Student: The target is the phage gp6-like head-tail connector protein.

Target sequence: MDSEKSLIKATKLMDELHIDYSPEEETTIDNLITTAKALVDEAIDDMDNVNLPEDPLYISAIKALATQMYYDRTLSAGKAPAVKLLIAHLQIKYGGKHGT

Starting minibinder sequence: SPLAFPPGQKLTEKQRIAVEAETSKVVYEILGLIVDLFDLVGKGAVTRKEKQFYLSEIESKFAIMKKLAATTDNPANTVNIMAYEYMINELKNS

In silico complex, binder last:
């Protein structure tokens, strides 16, 4: 279990998205945050960097990708441009995996 | 913005292409400014007054981006807007 997930609270994201609270929706959003984090982490080389967990670019990328998956669970048209750009900048800052 | 059409107006194909091109340009410009400002703040290389000046420039361009987004029905615009709102709010609170 990654401790960085605790920096993105499902209930707070639900409030930002104007989603009425229910335990079922909280679980759904929490799972999407976990999945989004895994997808962003796959692109980054220096995952042990102590600055990464609180980097606003990292947090925003995860929140935005979780938001996109809430409305388009399969990412049928690929990641939104801002999400792609955020991940590209994270790769510049923390290293990108070779061949990615 | 020279490409700010009323929301819900049907655009010609030429108008739609121009709006999407300008939206893409503004999306890149805003992210560049946001990333630069986060770096300056993180290094302690900006005063509160300077930070507010840079934030006002970011918010001005963001308002243009939102107007452009309202003229098209591209669902990616909603996600882009939310991503930038997160980062702008973080800058305001930093």
């Amino acid at each position: 279990m990654d401790s960085e997930k605790s920096l993105i609270k499902a209930t707070k994201l639900m409030d930002e998205l104007h989603i009425d609270y229910s335990p079922e929706e909280e679980t759904t959003i929490d799972n999407l945050i976990t999945t989004a984090k895994a997808l962003v982490d796959e692109a980054i080389d220096d995952m042990d960097n102590v600055n990464l967990p609180e980097d606003p670019l990292y947090i925003s990328a995860i929140k935005a990708l979780a938001t996109q998956m809430y409305y388009d669970r399969t990412l049928s048209a690929g990641k939104a441009p801002a999400v792609k750009l955020l991940i590209a900048h994270l790769q510049i800052k923390y290293g990108g995996k070779h061949g990615t | 913005s020279p490409l700010a059409f009323p929301p819900g107006q049907k655009l010609t194909e030429k108008q739609r292409i121009a709006v999407e091109a300008e939206t893409s340009k503004v999306v890149y410009e805003i992210l560049g400014l946001i990333v630069d400002l986060f770096d300056l703040v993180g290094k302690g290389a900006v005063t509160r007054k300077e930070k507010q000046f840079y934030l006002s420039e970011i918010e001005s361009k963001f308002a243009i981006m939102k107007k452009l987004a309202a003229t098209t029905d591209n669902p990616a615009n909603t996600v882009n807007i939310m991503a930038y709102e997160y980062m702008i709010n973080e800058l305001k609170n930093s």

Tutor: Every structure and outcome we discuss is computed rather than measured.

Student: The first trial is Y86F on the binder. Does predicted binding go down?

Tutor: No, it is predicted to stay level. Y86, on the binder's third helix, rests against the target's S60 and K63. Without the hydroxyl, the ring keeps K63 and trades S60 for L13, E16 and A64, while binder A83 loses its backbone hydrogen bond to target S60. Gains and losses may cancel. The start remains the incumbent, our best design so far.

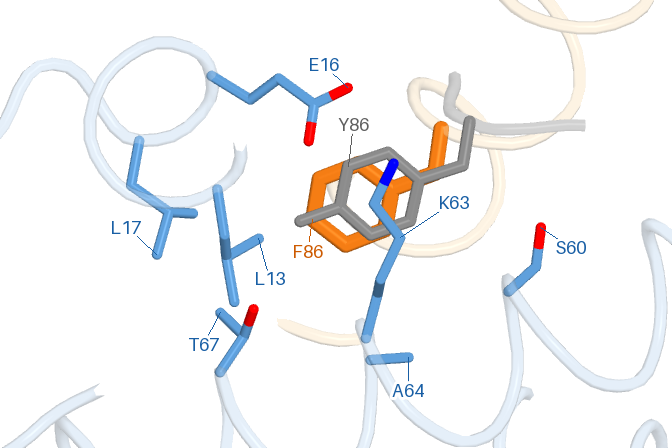
Y86F near target L13, E16, S60, K63 and A64, with the old side chain gray, the new one orange and target residues blue. Dashes in these pictures mark polar contacts in a single prediction; the text counts only contacts that most of the models share.

Student: Is the A83L variant a stronger binder than the incumbent?

Tutor: No, it is predicted to be weaker, and is dropped. On helix 3, A83 hydrogen-bonds through its backbone to target S60. Leucine reaches target A64 and T67 instead, and helix 1 gains contacts, but binder N80 loses its hydrogen bond to the backbone of target A82. The extra bulk probably disturbs how helix 3 sits.

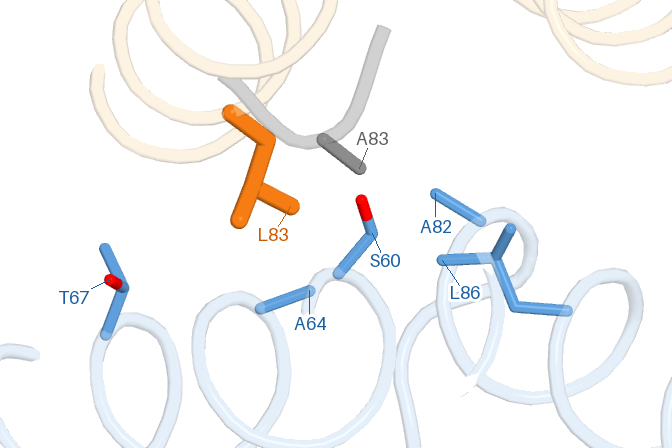
A83L with target S60, A64, T67 and A82.

Student: Does Y84I favour or disfavour binding?

Tutor: It strongly favours predicted binding and becomes the incumbent. The tyrosine on helix 3 lies against target A82, which isoleucine only grazes. The binder shifts: on helix 1, Y28 gains target P81 and L31 gains P81 and A82, while L31 leaves target L86 and V35 leaves L57 and H89. I infer that removing the large ring allows a better overall fit.

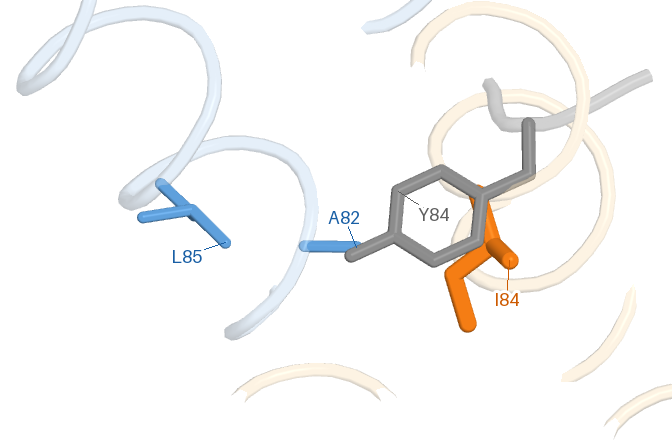
Y84I beside target A82 and L85.

Student: Imagine the incumbent changed only by V35K/A76I. How would its affinity compare?

Tutor: Its predicted affinity is higher, so both swaps are carried forward. On helix 1, position 35 touches target L85 as either valine or lysine. On helix 3, A76 has no stable partner, whereas isoleucine meets target A80, as binder V79 now does too. Added nonpolar packing is a plausible reason, but this trial cannot separate the swaps.

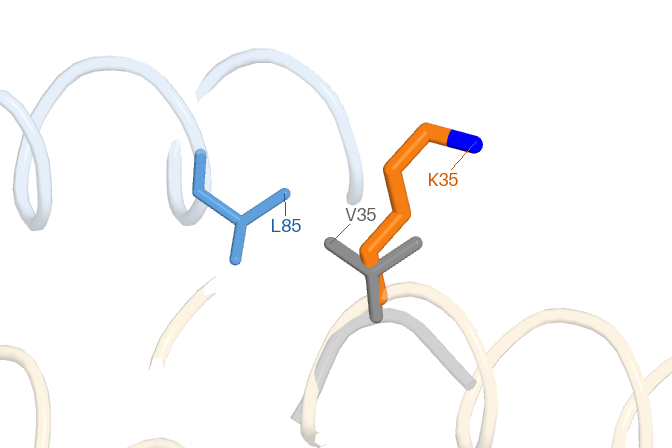
V35K beside target L85.

Student: Is M82Y a gain or a loss for binding?

Tutor: A large predicted loss, so methionine stays. M82 on helix 3 lies against target K63 and T67. Tyrosine keeps K63, loses T67, reaches L13 and A64, and hydrogen-bonds to E16. Those contacts do not explain the drop, though a rigid ring may fit less easily than a flexible chain.

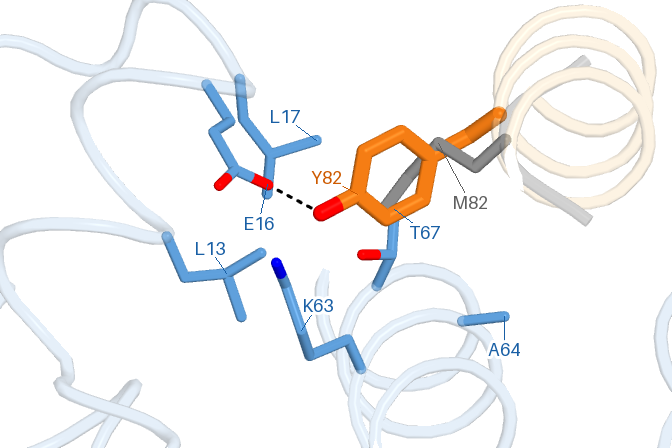
M82Y among target L13, E16, K63, A64 and T67.

Student: After E90K, does binding go down?

Tutor: Yes, it is predicted to fall, and the swap is rejected. Either side chain at this helix 3 position touches target L57, but lysine brings a positive charge close to target K93. Repulsion between the lysines is a likely cause.

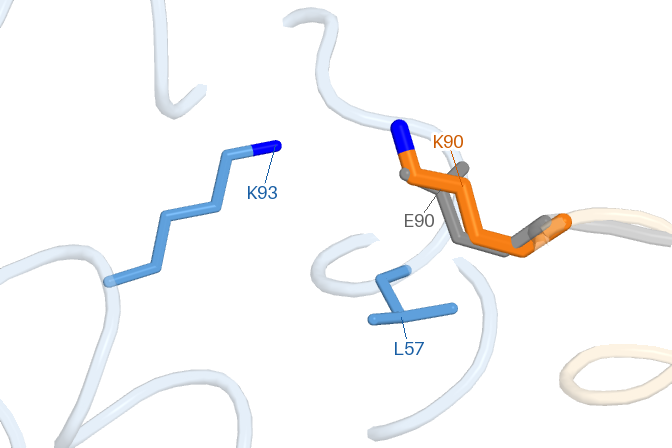
E90K with target L57 and K93.

Student: Does F38I/I76M make a stronger binder than the incumbent?

Tutor: No, a weaker one by prediction, so neither swap is kept. On helix 1, isoleucine retains the contact F38 makes with target H89. Methionine at 76 moves from target A80 to Q68, binder V79 also loses A80, and binder E90 approaches the similarly charged target D55. Looser packing around A80 could matter, but so could losing the ring at 38.

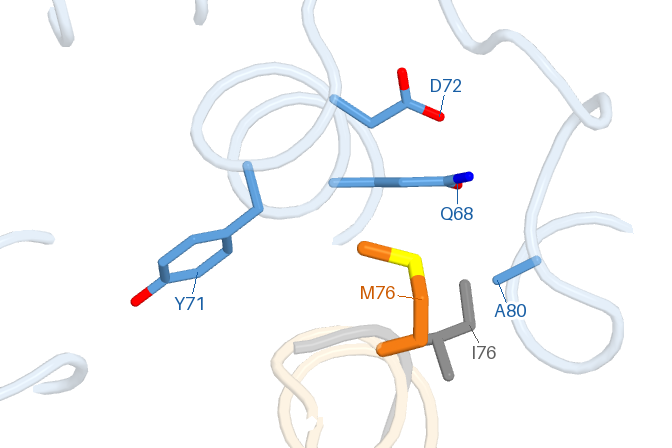
I76M near target Q68, Y71, D72 and A80.

Student: Comment on whether N80I favours or disfavours binding.

Tutor: It heavily disfavours binding in the prediction, so asparagine stays. N80 on helix 3 touches target A82 and hydrogen-bonds to its backbone. Isoleucine preserves the touch, but its side chain cannot make that bond, and binder V79 loses target A80. Covering a backbone polar group without giving it a partner is probably costly.

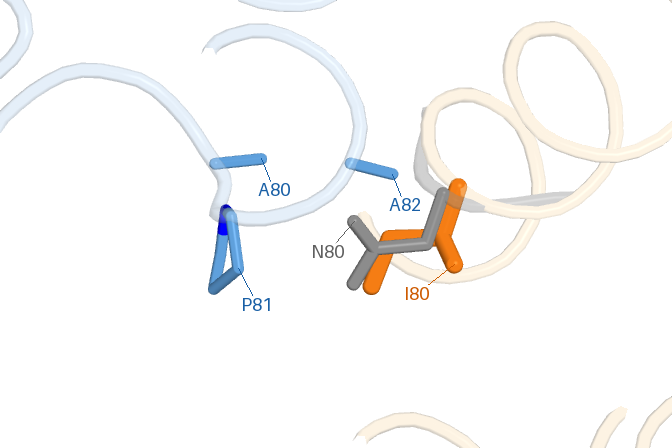
N80I beside target A80, P81 and A82.

Student: Suppose the only difference from the incumbent is I76R. How does affinity compare?

Tutor: Predicted affinity is comparable, and the incumbent stands. Arginine keeps isoleucine's contact with target A80 and adds hydrogen bonds to the backbone of target G78 and K79. These may only repay the cost of pulling a flexible, charged side chain out of water.

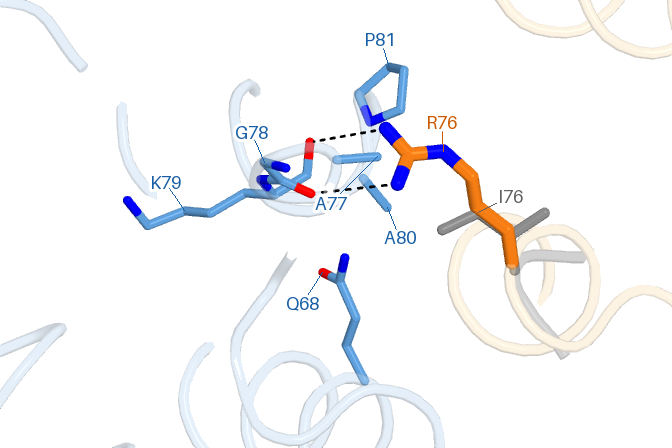
I76R with target G78, K79 and A80.

Student: Would you call I76T a gain or a loss?

Tutor: Seemingly neither, as modelled, so isoleucine remains. The smaller, more polar threonine only brushes target A80, where isoleucine sits snugly. That particular contact appears dispensable, which cautions against crediting the earlier paired gain to it alone.

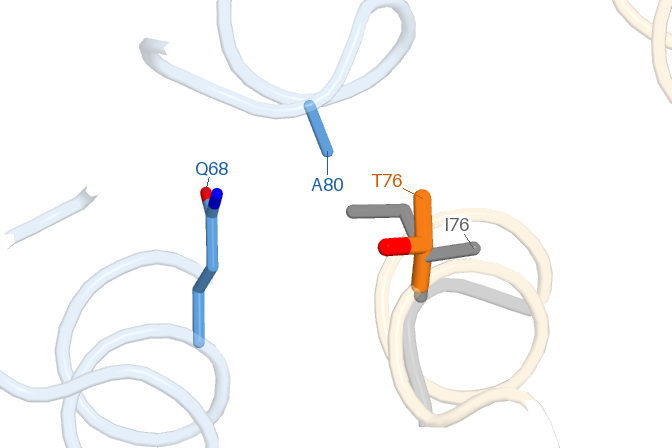
I76T near target Q68 and A80.

Student: Does binding drop with M87R/E90Q?

Tutor: No, predicted binding holds level, and neither swap is adopted. M87 on helix 3 lies against target A82, L85 and L86. Arginine keeps L86, reaches L57 and hydrogen-bonds to H89. Glutamine at 90 leaves target L57 for P56, hydrogen-bonding to that residue's backbone and to S60. The new polar links may simply offset the lost packing, or one swap may mask the other.

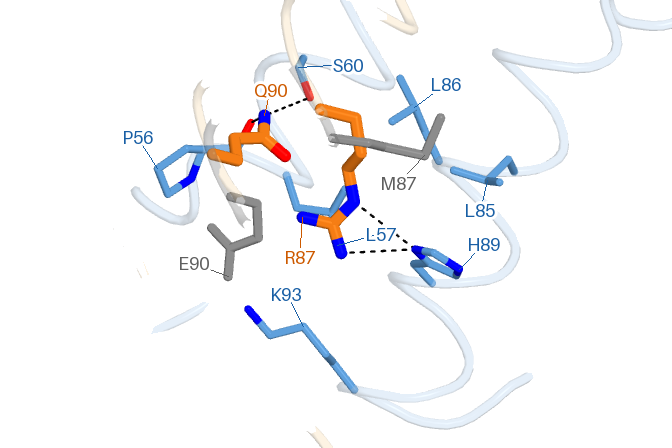
M87R/E90Q among target P56, L57, S60, L86 and H89.

Student: Is the N80D variant stronger than the incumbent?

Tutor: No, it is predicted to be equivalent, so N80 is retained. Aspartate has nearly asparagine's shape and keeps both the contact with target A82 and the hydrogen bond to its backbone. Set beside N80I, this suggests that the position needs a compact hydrogen-bond acceptor, charged or neutral.

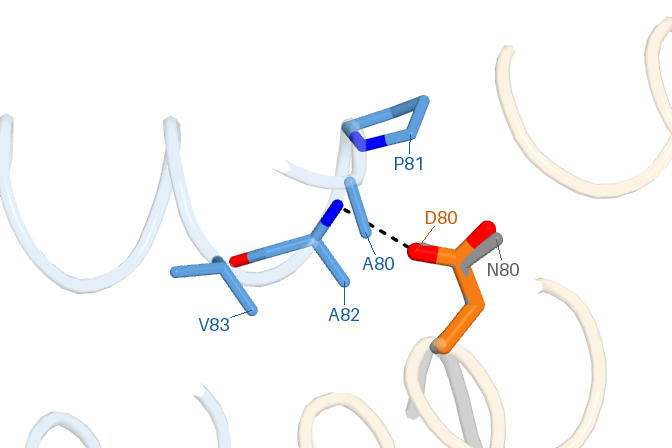
N80D beside target A80, P81, A82 and V83.

Student: Does P75I work for or against binding?

Tutor: It does neither in the prediction, and proline stays. Both residues meet target Y71 from helix 3. With the swap, binder I76 loses target A80 and V79 loses T67, while binder Y86 gains target K63. The face of Y71 seems content with either nonpolar partner.

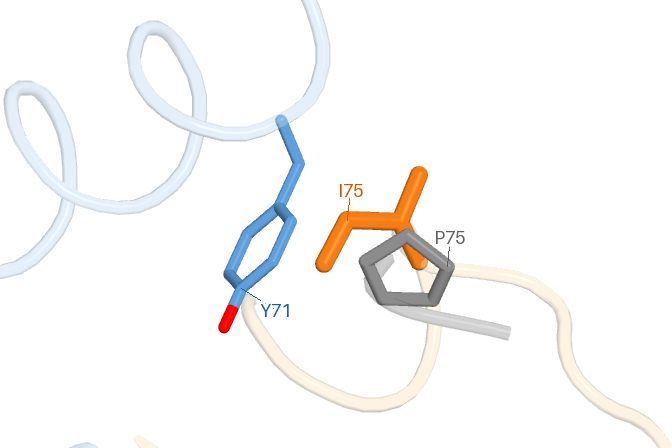
P75I beside target Y71.

Student: Picture the incumbent with just A83F. Where does its affinity stand?

Tutor: Its predicted affinity is far lower, so the swap is discarded. In the incumbent, A83 nestles against target A82 and V83. With phenylalanine, the binder cannot be placed reliably, leaving no new contacts to interpret. Since leucine also fares worse here, there is probably room only for a small side chain.

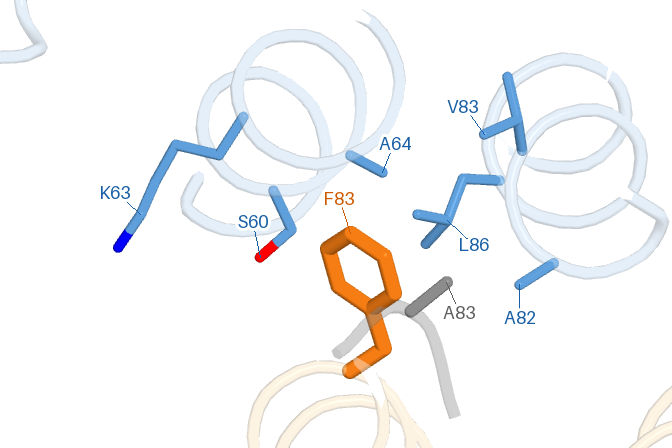
A83F with target S60, A64, A82, V83 and L86.

Student: In your view, is Y86A a gain or a loss?

Tutor: A predicted gain, giving a new incumbent. Tyrosine leans on target S60 and hydrogen-bonds to K63, whereas alanine only skims L57 and S60. Elsewhere, binder I76 gains target Q68 and binder M82 gains A64, although E90 nears the negative target D55. Removing just the hydroxyl made no difference in the starting design, so removing the ring may be what lets helix 3 settle.

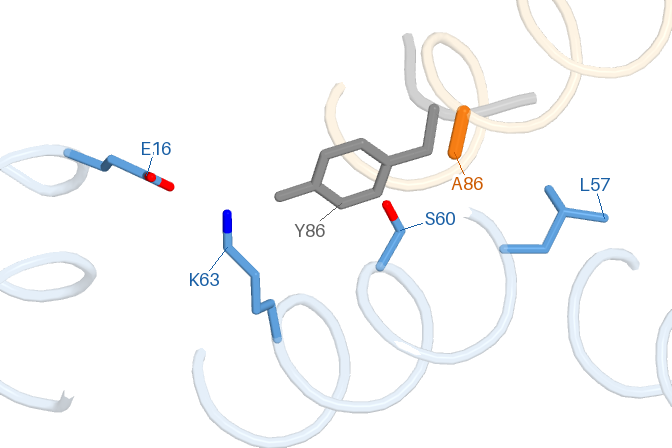
Y86A near target L57, S60 and K63.

Student: Is binding reduced after L31A?

Tutor: No, it is expected to stay level, and leucine is kept. L31 on helix 1 covers target P81, A82 and L85, while alanine hardly reaches L85. The contacts do not explain why this costs so little; perhaps helix 3 bears most of the load.

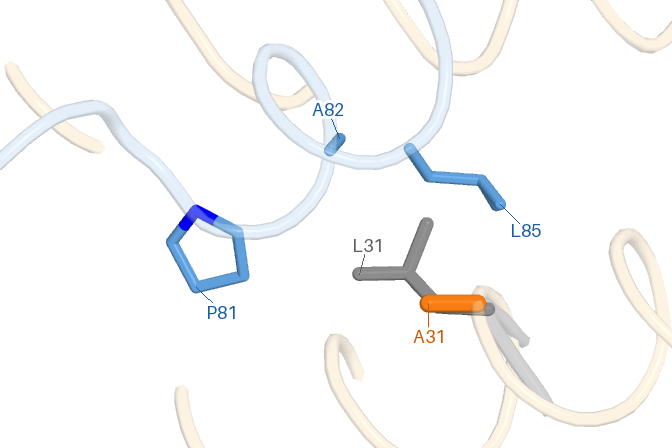
L31A with target P81, A82 and L85.

Student: Does L31K/E90D bind more strongly than the incumbent?

Tutor: No, the prediction is equivalent, so both swaps are set aside. Lysine at 31 loses target A82 but keeps P81 and L85, presumably through its hydrocarbon stem. The shorter aspartate at 90 still touches target L57 and sits near D55, but lacks the salt bridge that E90 now makes with target K93. That bridge appears inessential, at least in this pairing.

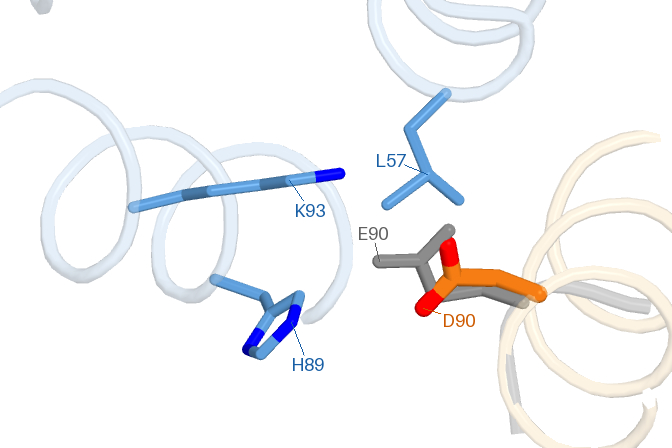
E90D near target L57, H89 and K93.

Student: On the incumbent carrying Y86A, does I76T favour or disfavour binding?

Tutor: Neither, according to the prediction, and the incumbent holds. Isoleucine now touches both Q68 and A80 of the target, while threonine makes only glancing contact with A80. The same result in two backgrounds suggests a tolerant position.

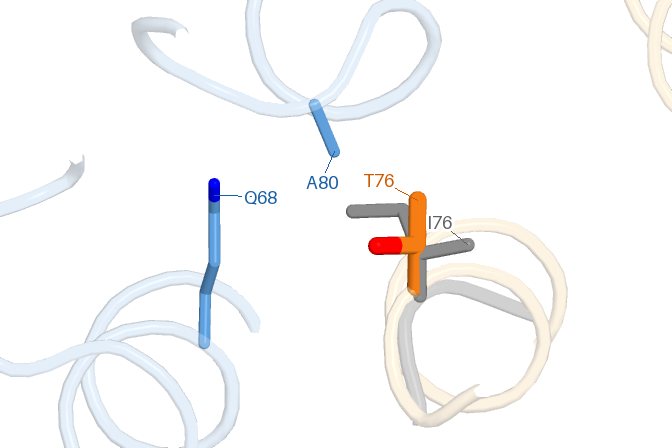
I76T beside target Q68 and A80.

Student: Which design is best overall?

Tutor: The one carrying V35K/A76I/Y84I/Y86A. It is predicted to bind far better than the start, and its interface is modelled with confidence.

Final sequence: SPLAFPPGQKLTEKQRIAVEAETSKVVYEILGLIKDLFDLVGKGAVTRKEKQFYLSEIESKFAIMKKLAATTDNPINTVNIMAIEAMINELKNS

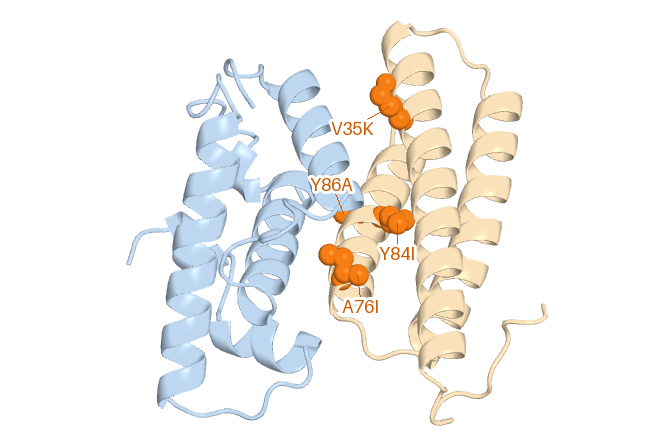
The whole final complex, with the target pale blue, the binder pale orange and side chains that differ from the start as orange spheres.

Student: What does this target want from a binder?

Tutor: The predictions favour a helix lying close against the target's A64, T67 and Q68 and its largely nonpolar stretch from A80 to L86. On that binder helix, they favour asparagine or aspartate at 80 to bond with the backbone of target A82, a small alanine at 83, and methionine over tyrosine at 82. Isoleucine at 84 and alanine at 86 are both preferred to tyrosine. Binder V79 and M87 add nonpolar packing, though V79 is untested and arginine at 87 is tolerated alongside E90Q.

Helix 1 covers target P81, L85 and H89 through binder Y28, L31, I34, K35 and F38. Binder positions 31, 75 and 76 allow some variety, and extra hydrogen bonds alone do not ensure better predicted binding. The predictions argue against bulk at 83, tyrosine at 82, 84 or 86, a nonpolar side chain at 80, and a positive charge at 90 beside target K93.